Reading the interface of a minibinder for an ATP-cone protein

The target, an ATP-cone domain-containing protein from a Methanomassiliicoccales archaeon, is shown here: MTLLNKRTGTQEEFNKAKLEGSITRAGATEETAREIAPRIDPTTVNTTEEIRTRVVEELRKTDAVIAERYERTRNLAARKAVEAAIGMVGLHMETMKALGASPGDSIILEHRGNTHTLRAETASVEMREIHLHETDLEKLGATEGTRLATRRST

The starting binder has 94 residues: DELYKKRTDRLAKNPEYNEVLARIKEKAKEVGIDGADVSELLGKYITQALSNGGDPEYNESIKKTEEMFENDPELKALAKRFKELVEEEVKATQ

Co-folded model of the target and the binder:
Amino acid sequence: MTLLNKRTGTQEEFNKAKLEGSITRAGATEETAREIAPRIDPTTVNTTEEIRTRVVEELRKTDAVIAERYERTRNLAARKAVEAAIGMVGLHMETMKALGASPGDSIILEHRGNTHTLRAETASVEMREIHLHETDLEKLGATEGTRLATRRST
Amino acid sequence: DELYKKRTDRLAKNPEYNEVLARIKEKAKEVGIDGADVSELLGKYITQALSNGGDPEYNESIKKTEEMFENDPELKALAKRFKELVEEEVKATQ
């Protein structure tokens, strides 16, 4: 069992199936995900960010567009906020930069195959969290605390 | 806190509240006010107004909100209406 530090500083067991899932959520085929995930040696990395870097390197060998999408995708915990406007997603400034987004850009949220596109806005929220209005959270079929695949729409 | 949840749930469903909030954020962006600052101050105001508690920080949050919007007549009017809607929710659920 190989323990890894998540981007939030918590430890998590390396899970190849979760890695494959993160790759397919970025738009890669299941075949590509199954091809790349075994190439990541968990003994050579200490953090989730290092794993993501290796995945991006492997994806770039196959599909630069998917590689960029994966690089710019984050799994963020939903927080219901009544001060979040309908149709917008509140992001920490650093998270917005990591997504390659600016205020007003379209952000795609995904949960178990349900996708919902919202407009980015800077908000007073933790870096690993996002603010959503109740209406938008319901459209995703998600609850508070649900981790949502988050990326900028191109 | 059941009362806080009830109040936020009711506000989230209020069409005028949602419209006013959206217009505040849209106009604040137009005039160059940082969205994170708007989010922080409105959120602090809501939390304190909808909770049971007098807090000196709550009074400071109201004052800072008024100062943030004081130089734009539309934002000033929207902030006033925002406060009224929050206060009406408190009255309706006392």
């Amino acid at each position: 069992m190989t323990l890894l530090n998540k981007r939030t500083g918590t430890q998590e067991e390396f899970n190849k199936a979760k890695l494959e899932g993160s790759i397919t959520r970025a738009g890669a085929t299941e075949e590509t995900a199954r091809e790349i995930a075994p190439r990541i040696d968990p003994t050579t990395v200490n953090t989730t960010e290092e794993i993501r870097t290796r995945v991006v390197e492997e994806l770039r060998k196959t599909d630069a567009v998917i590689a960029e999408r994966y690089e710019r995708t984050r799994n963020l915990a939903a927080r219901k906020a009544v001060e979040a406007a309908i149709g917008m997603v509140g992001l920490h400034m650093e998270t917005m930069k990591a997504l390659g987004a600016s205020p007003g850009d379209s952000i795609i949220l995904e949960h178990r195959g349900n996708t919902h596109t919202l407009r980015a806005e800077t908000a007073s929220v933790e870096m690993r969290e996002i603010h959503l209005h109740e209406t938008d959270l319901e459209k995703l079929g998600a609850t508070e605390g649900t981790r949502l695949a988050t990326r900028r729409s191109t | 806190d059941e009362l806080y949840k009830k109040r936020t749930d009711r506000l989230a469903k209020n069409p005028e509240y949602n419209e006013v909030l959206a217009r505040i954020k849209e106009k604040a962006k137009e005039v160059g006010i940082d969205g994170a600052d708007v989010s922080e101050l409105l959120g602090k105001y809501i939390t304190q107004a909808l909770s049971n508690g007098g807090d000196p920080e709550y009074n400071e949050s109201i004052k800072k909100t008024e100062e943030m919007f004081e130089n734009d007549p539309e934002l000033k009017a929207l902030a006033k209406r925002f406060k009224e809607l929050v206060e009406e929710e408190v009255k309706a659920t006392q």

The site on the target includes a loop running from Val82 to Ile86, nearby Met88 and Pro103, a stretch from Arg119 to Ser124, and His133 and Glu134. The binder meets it with three helices. All structures and binding effects described here come from computer prediction, not from experiment. Each round mutates the parent, meaning the best design so far.

The binder's Gly35, in helix 3, hydrogen-bonds through its backbone to the target's Thr122. What does G35I do? Predicted affinity falls sharply, and no reliable bound arrangement emerges. A backbone this close to the target probably leaves little room for a branched side chain.

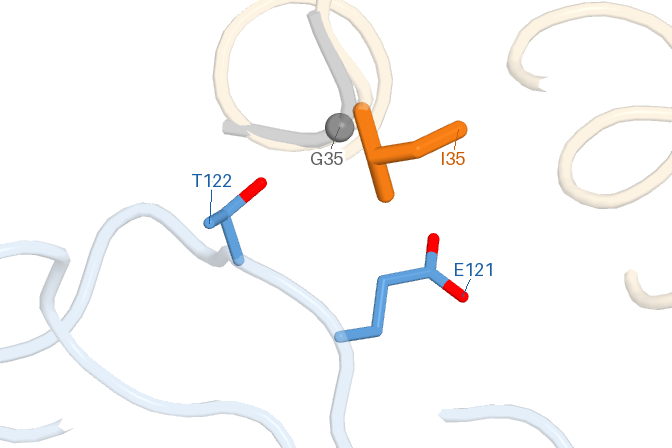
G35I laid onto the parent's pose near target Glu121 and Thr122, with the old side chain gray, the new one orange and target residues blue. Only one of the repeated predictions is pictured each time, with dashes for its possible hydrogen bonds; a bond that most other predictions lack is treated as absent in the text.

Lys29, in binder helix 2, rests against the target's Pro103. How does K29L fare? It is predicted to boost binding, and the variant becomes the parent. Leucine keeps the contact and plausibly suits the nonpolar proline ring better. Elsewhere, binder Ala12 and Lys13 engage Glu134 and Lys25 reaches Met88, while Glu40 leaves Ser124.

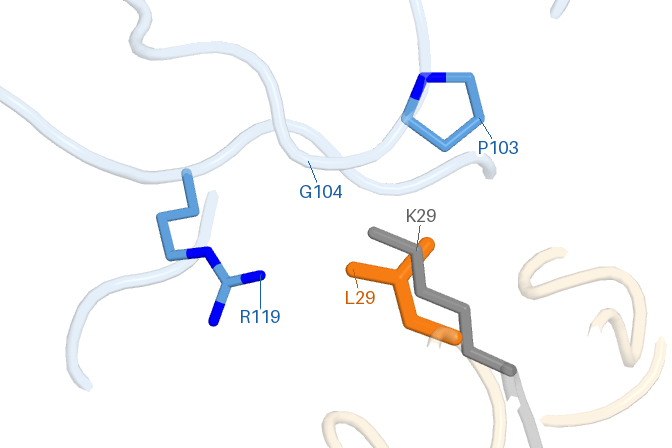
K29L with target Pro103, Gly104 and Arg119.

In helix 3, the binder's Ser39 touches target Ala123 and hydrogen-bonds to the backbone of Ser124. What follows from S39T? Predicted affinity falls. Threonine still touches Ala123 but loses the hydrogen bond, perhaps because its extra methyl group turns the hydroxyl away.

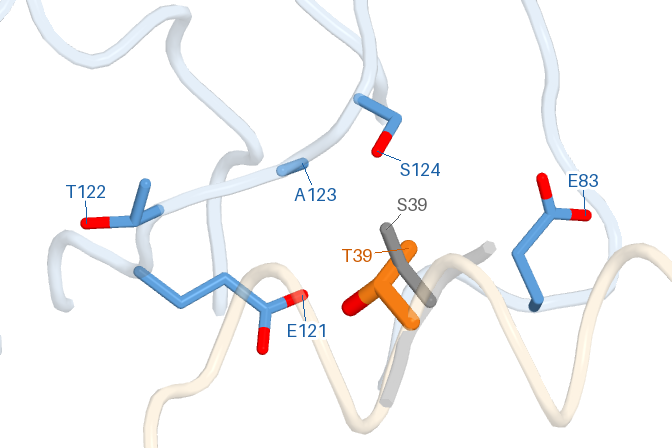
S39T with target Glu83 and the stretch from Glu121 to Ser124.

Further along that helix, Gly43 only grazes the target's Glu83. What about G43K? Predicted affinity holds steady, so the parent stays. Lysine leans against Glu83 without forming a salt bridge, and binder Asn18 packs against His133, to no evident benefit.

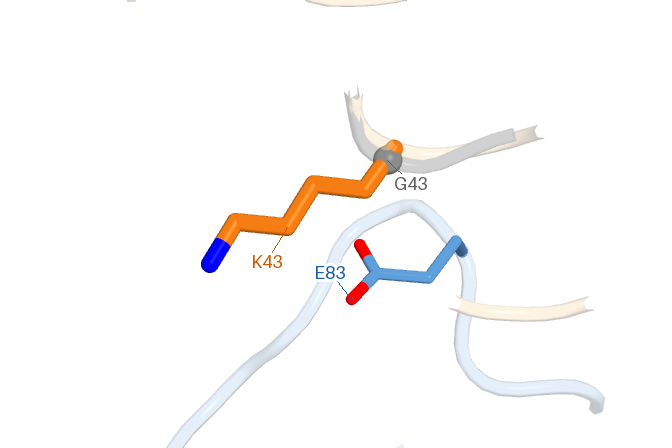
G43K beside target Glu83.

The binder's Glu26, in helix 2, forms a salt bridge with target Arg119. How does E26I compare? Predicted binding is essentially unchanged, and the mutation is not kept. Isoleucine hardly reaches Arg119, suggesting that the bridge contributes little, as is common for charge pairs exposed to water.

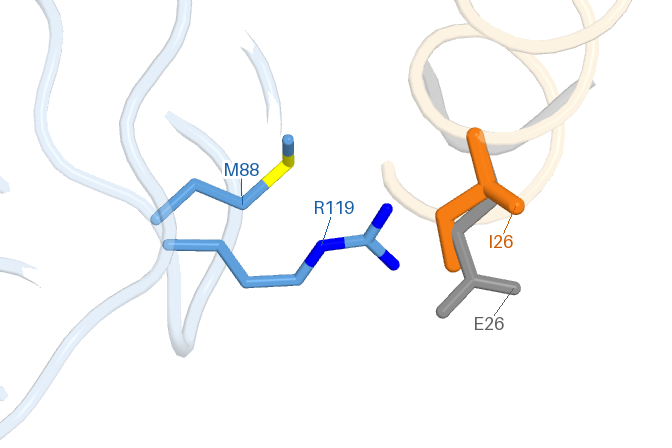
E26I with target Met88 and Arg119.

In helix 3, binder Ala36 lies against target Thr122 and Ala123, with backbone hydrogen bonding to Thr122, while Ile46 covers Val82 and Glu83. What happens with A36Q/I46P? The pair is predicted to diminish binding greatly, and the complex cannot be modelled with confidence. Glutamine may crowd a close approach and proline may disrupt the helix, but their effects cannot be separated.

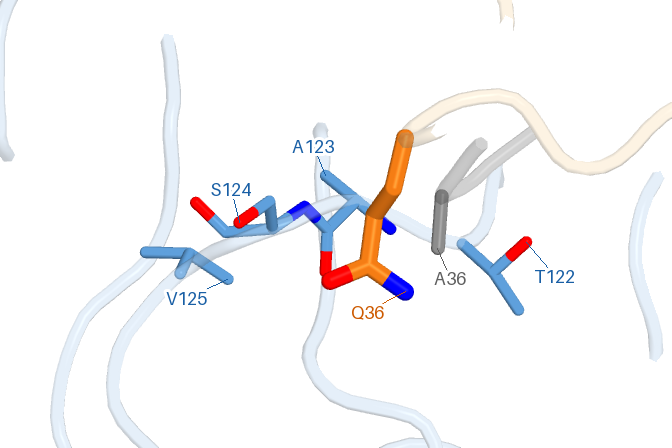
A36Q laid onto the parent's pose near target Thr122, Ala123, Ser124 and Val125.

The binder's Leu29 sits on target Pro103, and Ile46 on Val82 and Glu83. Where does L29Y/I46R lead? Predicted affinity falls steeply. Tyrosine hydrogen-bonds to the backbone of Pro103 and reaches Gly104, while arginine touches Val82 and forms a salt bridge with Glu83. However, binder Ser39 shifts from Ala123 to Glu83, and Ala12 leaves Glu134. Either larger side chain may unsettle the fit, so new polar contacts are no guarantee of progress.

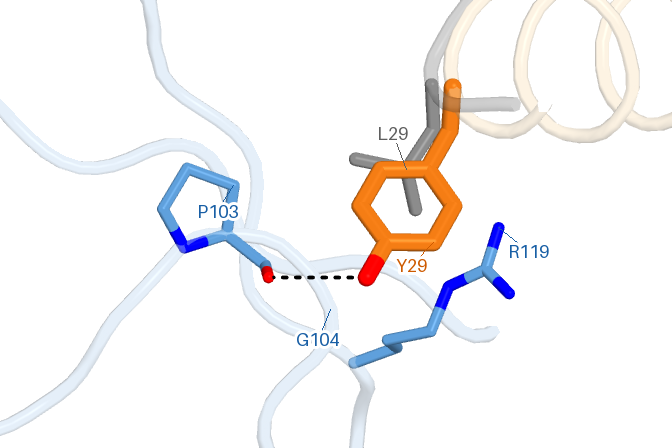
L29Y with target Pro103, Gly104 and Arg119.

Back at binder Glu26, the partner of target Arg119, what does E26V bring? There is no real change in predicted affinity, and the parent stands. Like isoleucine, valine only brushes Arg119, again suggesting that the salt bridge is dispensable.

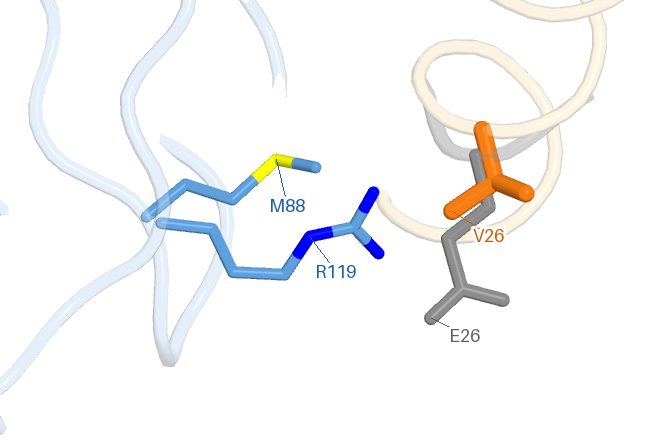
E26V with target Met88 and Arg119.

The binder's Ile46 packs against target Val82 and Glu83. What is the effect of I46D alone? It is predicted to diminish binding severely, leaving no trustworthy pose. Aspartate likely removes nonpolar cover from Val82 and brings a negative charge up to Glu83. A need for hydrophobic packing here would also fit the proline and arginine results.

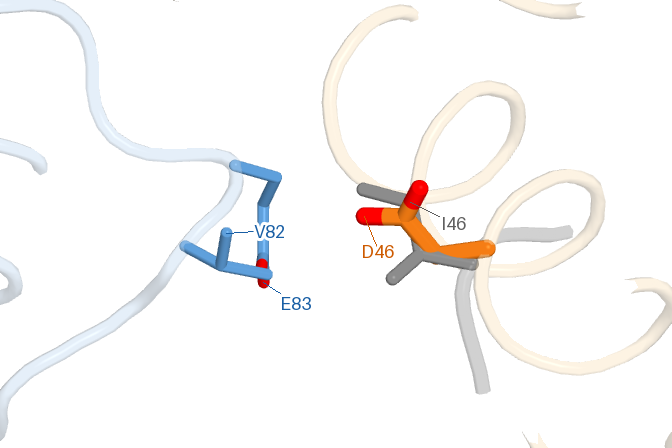
I46D laid onto the parent's pose near target Val82 and Glu83.

Binder Leu29 touches target Pro103, whereas Tyr45 in helix 3 has no consistent contact with the target. How does L29K/Y45F turn out? Predicted affinity falls. Lysine still meets Pro103 and phenylalanine stays out of contact, but the bridge from binder Lys13 to Glu134 disappears. This agrees with the earlier preference for leucine, although Y45F may contribute.

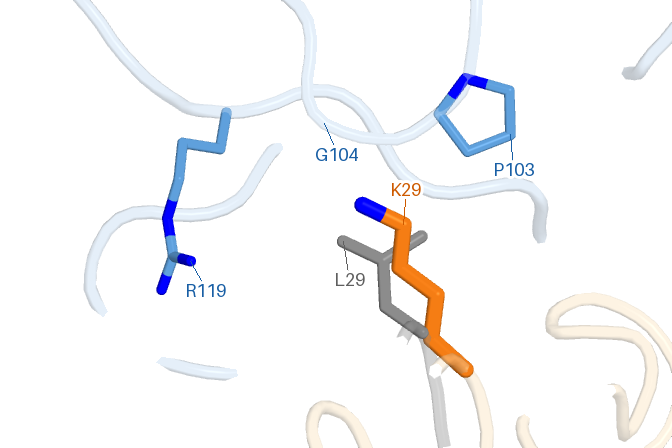
L29K with target Pro103, Gly104 and Arg119.

In helix 2, the binder's Tyr17 packs against target Val82 and hydrogen-bonds to its backbone, while Gly35 bonds to Thr122. What comes of Y17L/G35S? The prediction is a large loss of affinity. Serine hydrogen-bonds to Thr122, but Leu17 has no lasting target contact, and the salt bridges to Glu134 and Arg119 vanish. Losing the tyrosine, filling the space at position 35, or both could be responsible.

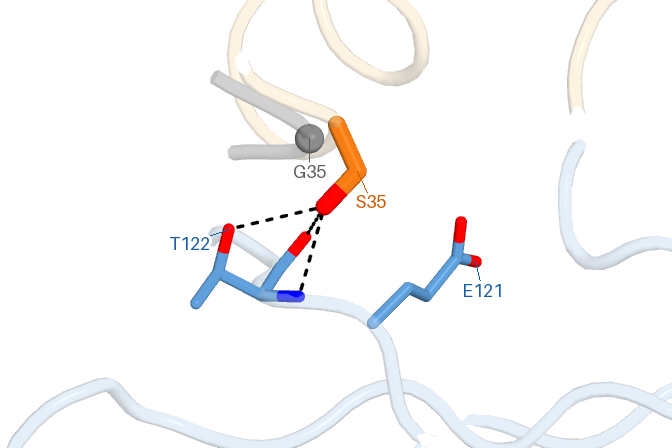
G35S with target Glu121 and Thr122.

The binder's Lys13, in helix 1, forms a salt bridge with target Glu134. What does K13R change? Predicted affinity stays level, and lysine is retained. Arginine makes the same bridge, so either positive side chain appears to serve.

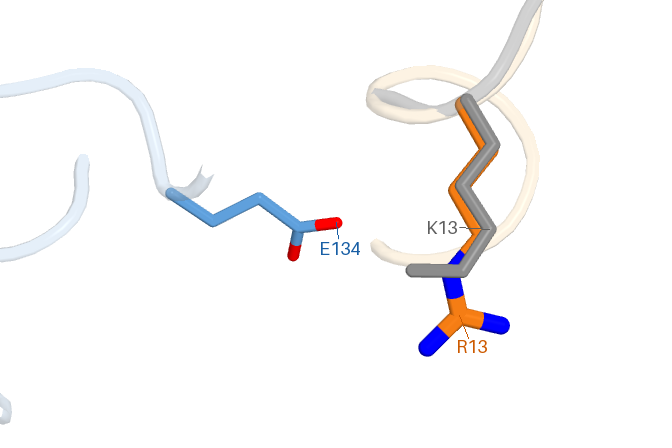
K13R beside target Glu134.

Binder Gly43 sits just within reach of target Glu83. How is G43D received? Predicted binding scarcely moves, and the parent is kept. Aspartate touches Glu83 despite their matching charges. Since lysine was equally neutral, this position probably has room and enough water around it to soften either charge.

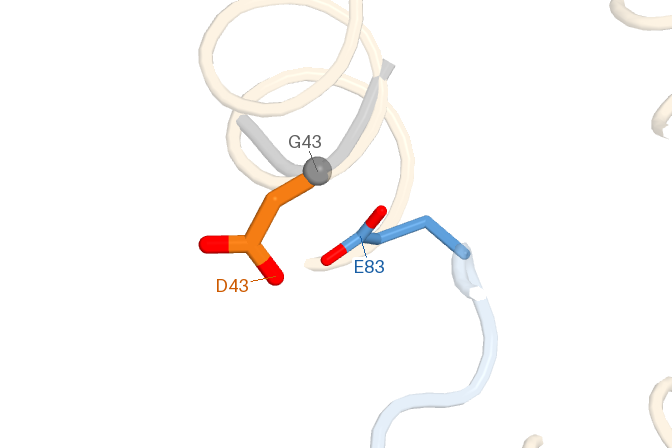
G43D beside target Glu83.

With binder Lys13 paired to target Glu134 and Gly35 bonded to Thr122, what does K13Y/G35Q do? Predicted affinity falls a long way. Tyrosine trades the salt bridge for packing on Glu134 and Thr135 and a hydrogen bond to Glu138. Glutamine touches Thr122 without the backbone bond. Neither mutation is isolated, but every variant replacing Gly35 has fared much worse, which points to crowding there.

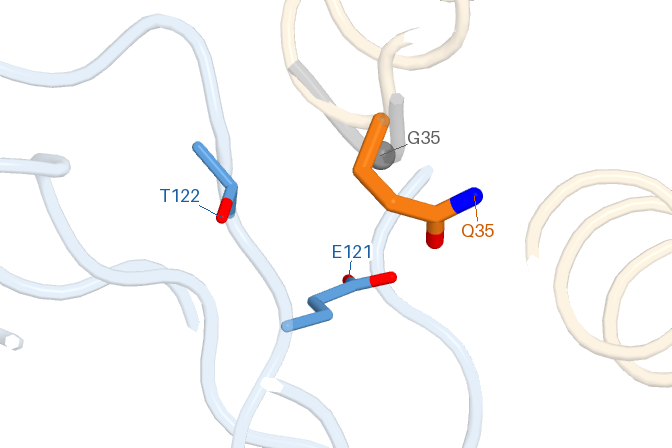
G35Q with target Glu121 and Thr122.

The binder's Ala22, in helix 2, makes marginal contact with target Ala85, and Thr47 in helix 3 has no regular partner on the target. What results from A22L/T47K? The pair is predicted to boost binding and is carried forward. Leucine packs against Ala85 and Met88, binder Glu26 now also packs against Arg119, and Lys47 stays out of contact. Filling a nonpolar gap is the likely explanation, though a contribution from T47K cannot be excluded.

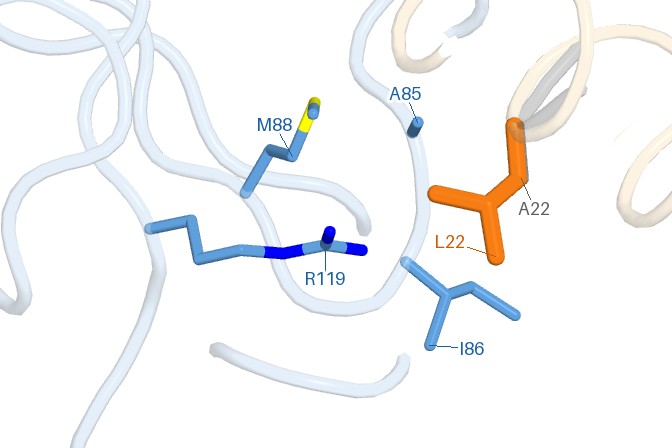
A22L with target Ala85, Ile86, Met88 and Arg119.

The best design overall carries A22L/K29L/T47K. Its predicted affinity is far above that of the start, and its interface is modelled with confidence.

Its sequence is: DELYKKRTDRLAKNPEYNEVLLRIKEKALEVGIDGADVSELLGKYIKQALSNGGDPEYNESIKKTEEMFENDPELKALAKRFKELVEEEVKATQ

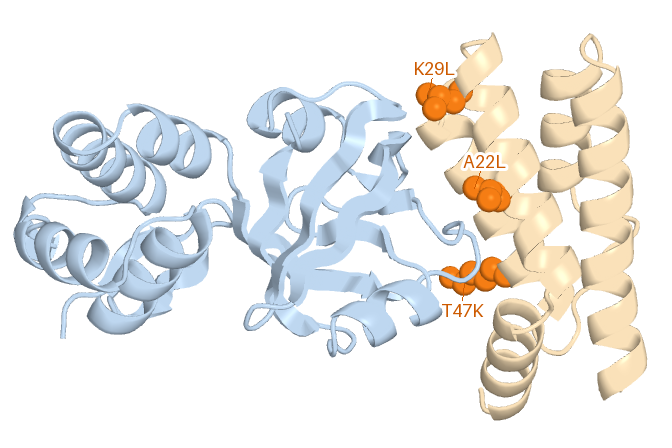
The final complex, with the target pale blue, the binder pale orange and the side chains that differ from the start as orange spheres.

Against this target, the predictions favor moderately sized hydrophobic side chains on its nonpolar patches: binder Leu29 on Pro103, Ile46 on Val82 and Glu83, and probably Leu22 on Ala85 and Met88. Binder Tyr17 also seems worth keeping for its packing and hydrogen bond at Val82, although it was never changed alone.

Along the target's Thr122 to Ser124, they favor small binder residues: glycine at 35, a hydrogen-bonding serine at 39 and, less certainly, alanine at 36. Lysine and arginine serve equally at binder position 13, opposite Glu134, while positions 26 and 43 tolerate the substitutions tried. The predictions argue against bulk near the target's Thr122, against aspartate at binder position 46, and against giving up snug nonpolar packing merely to add polar contacts.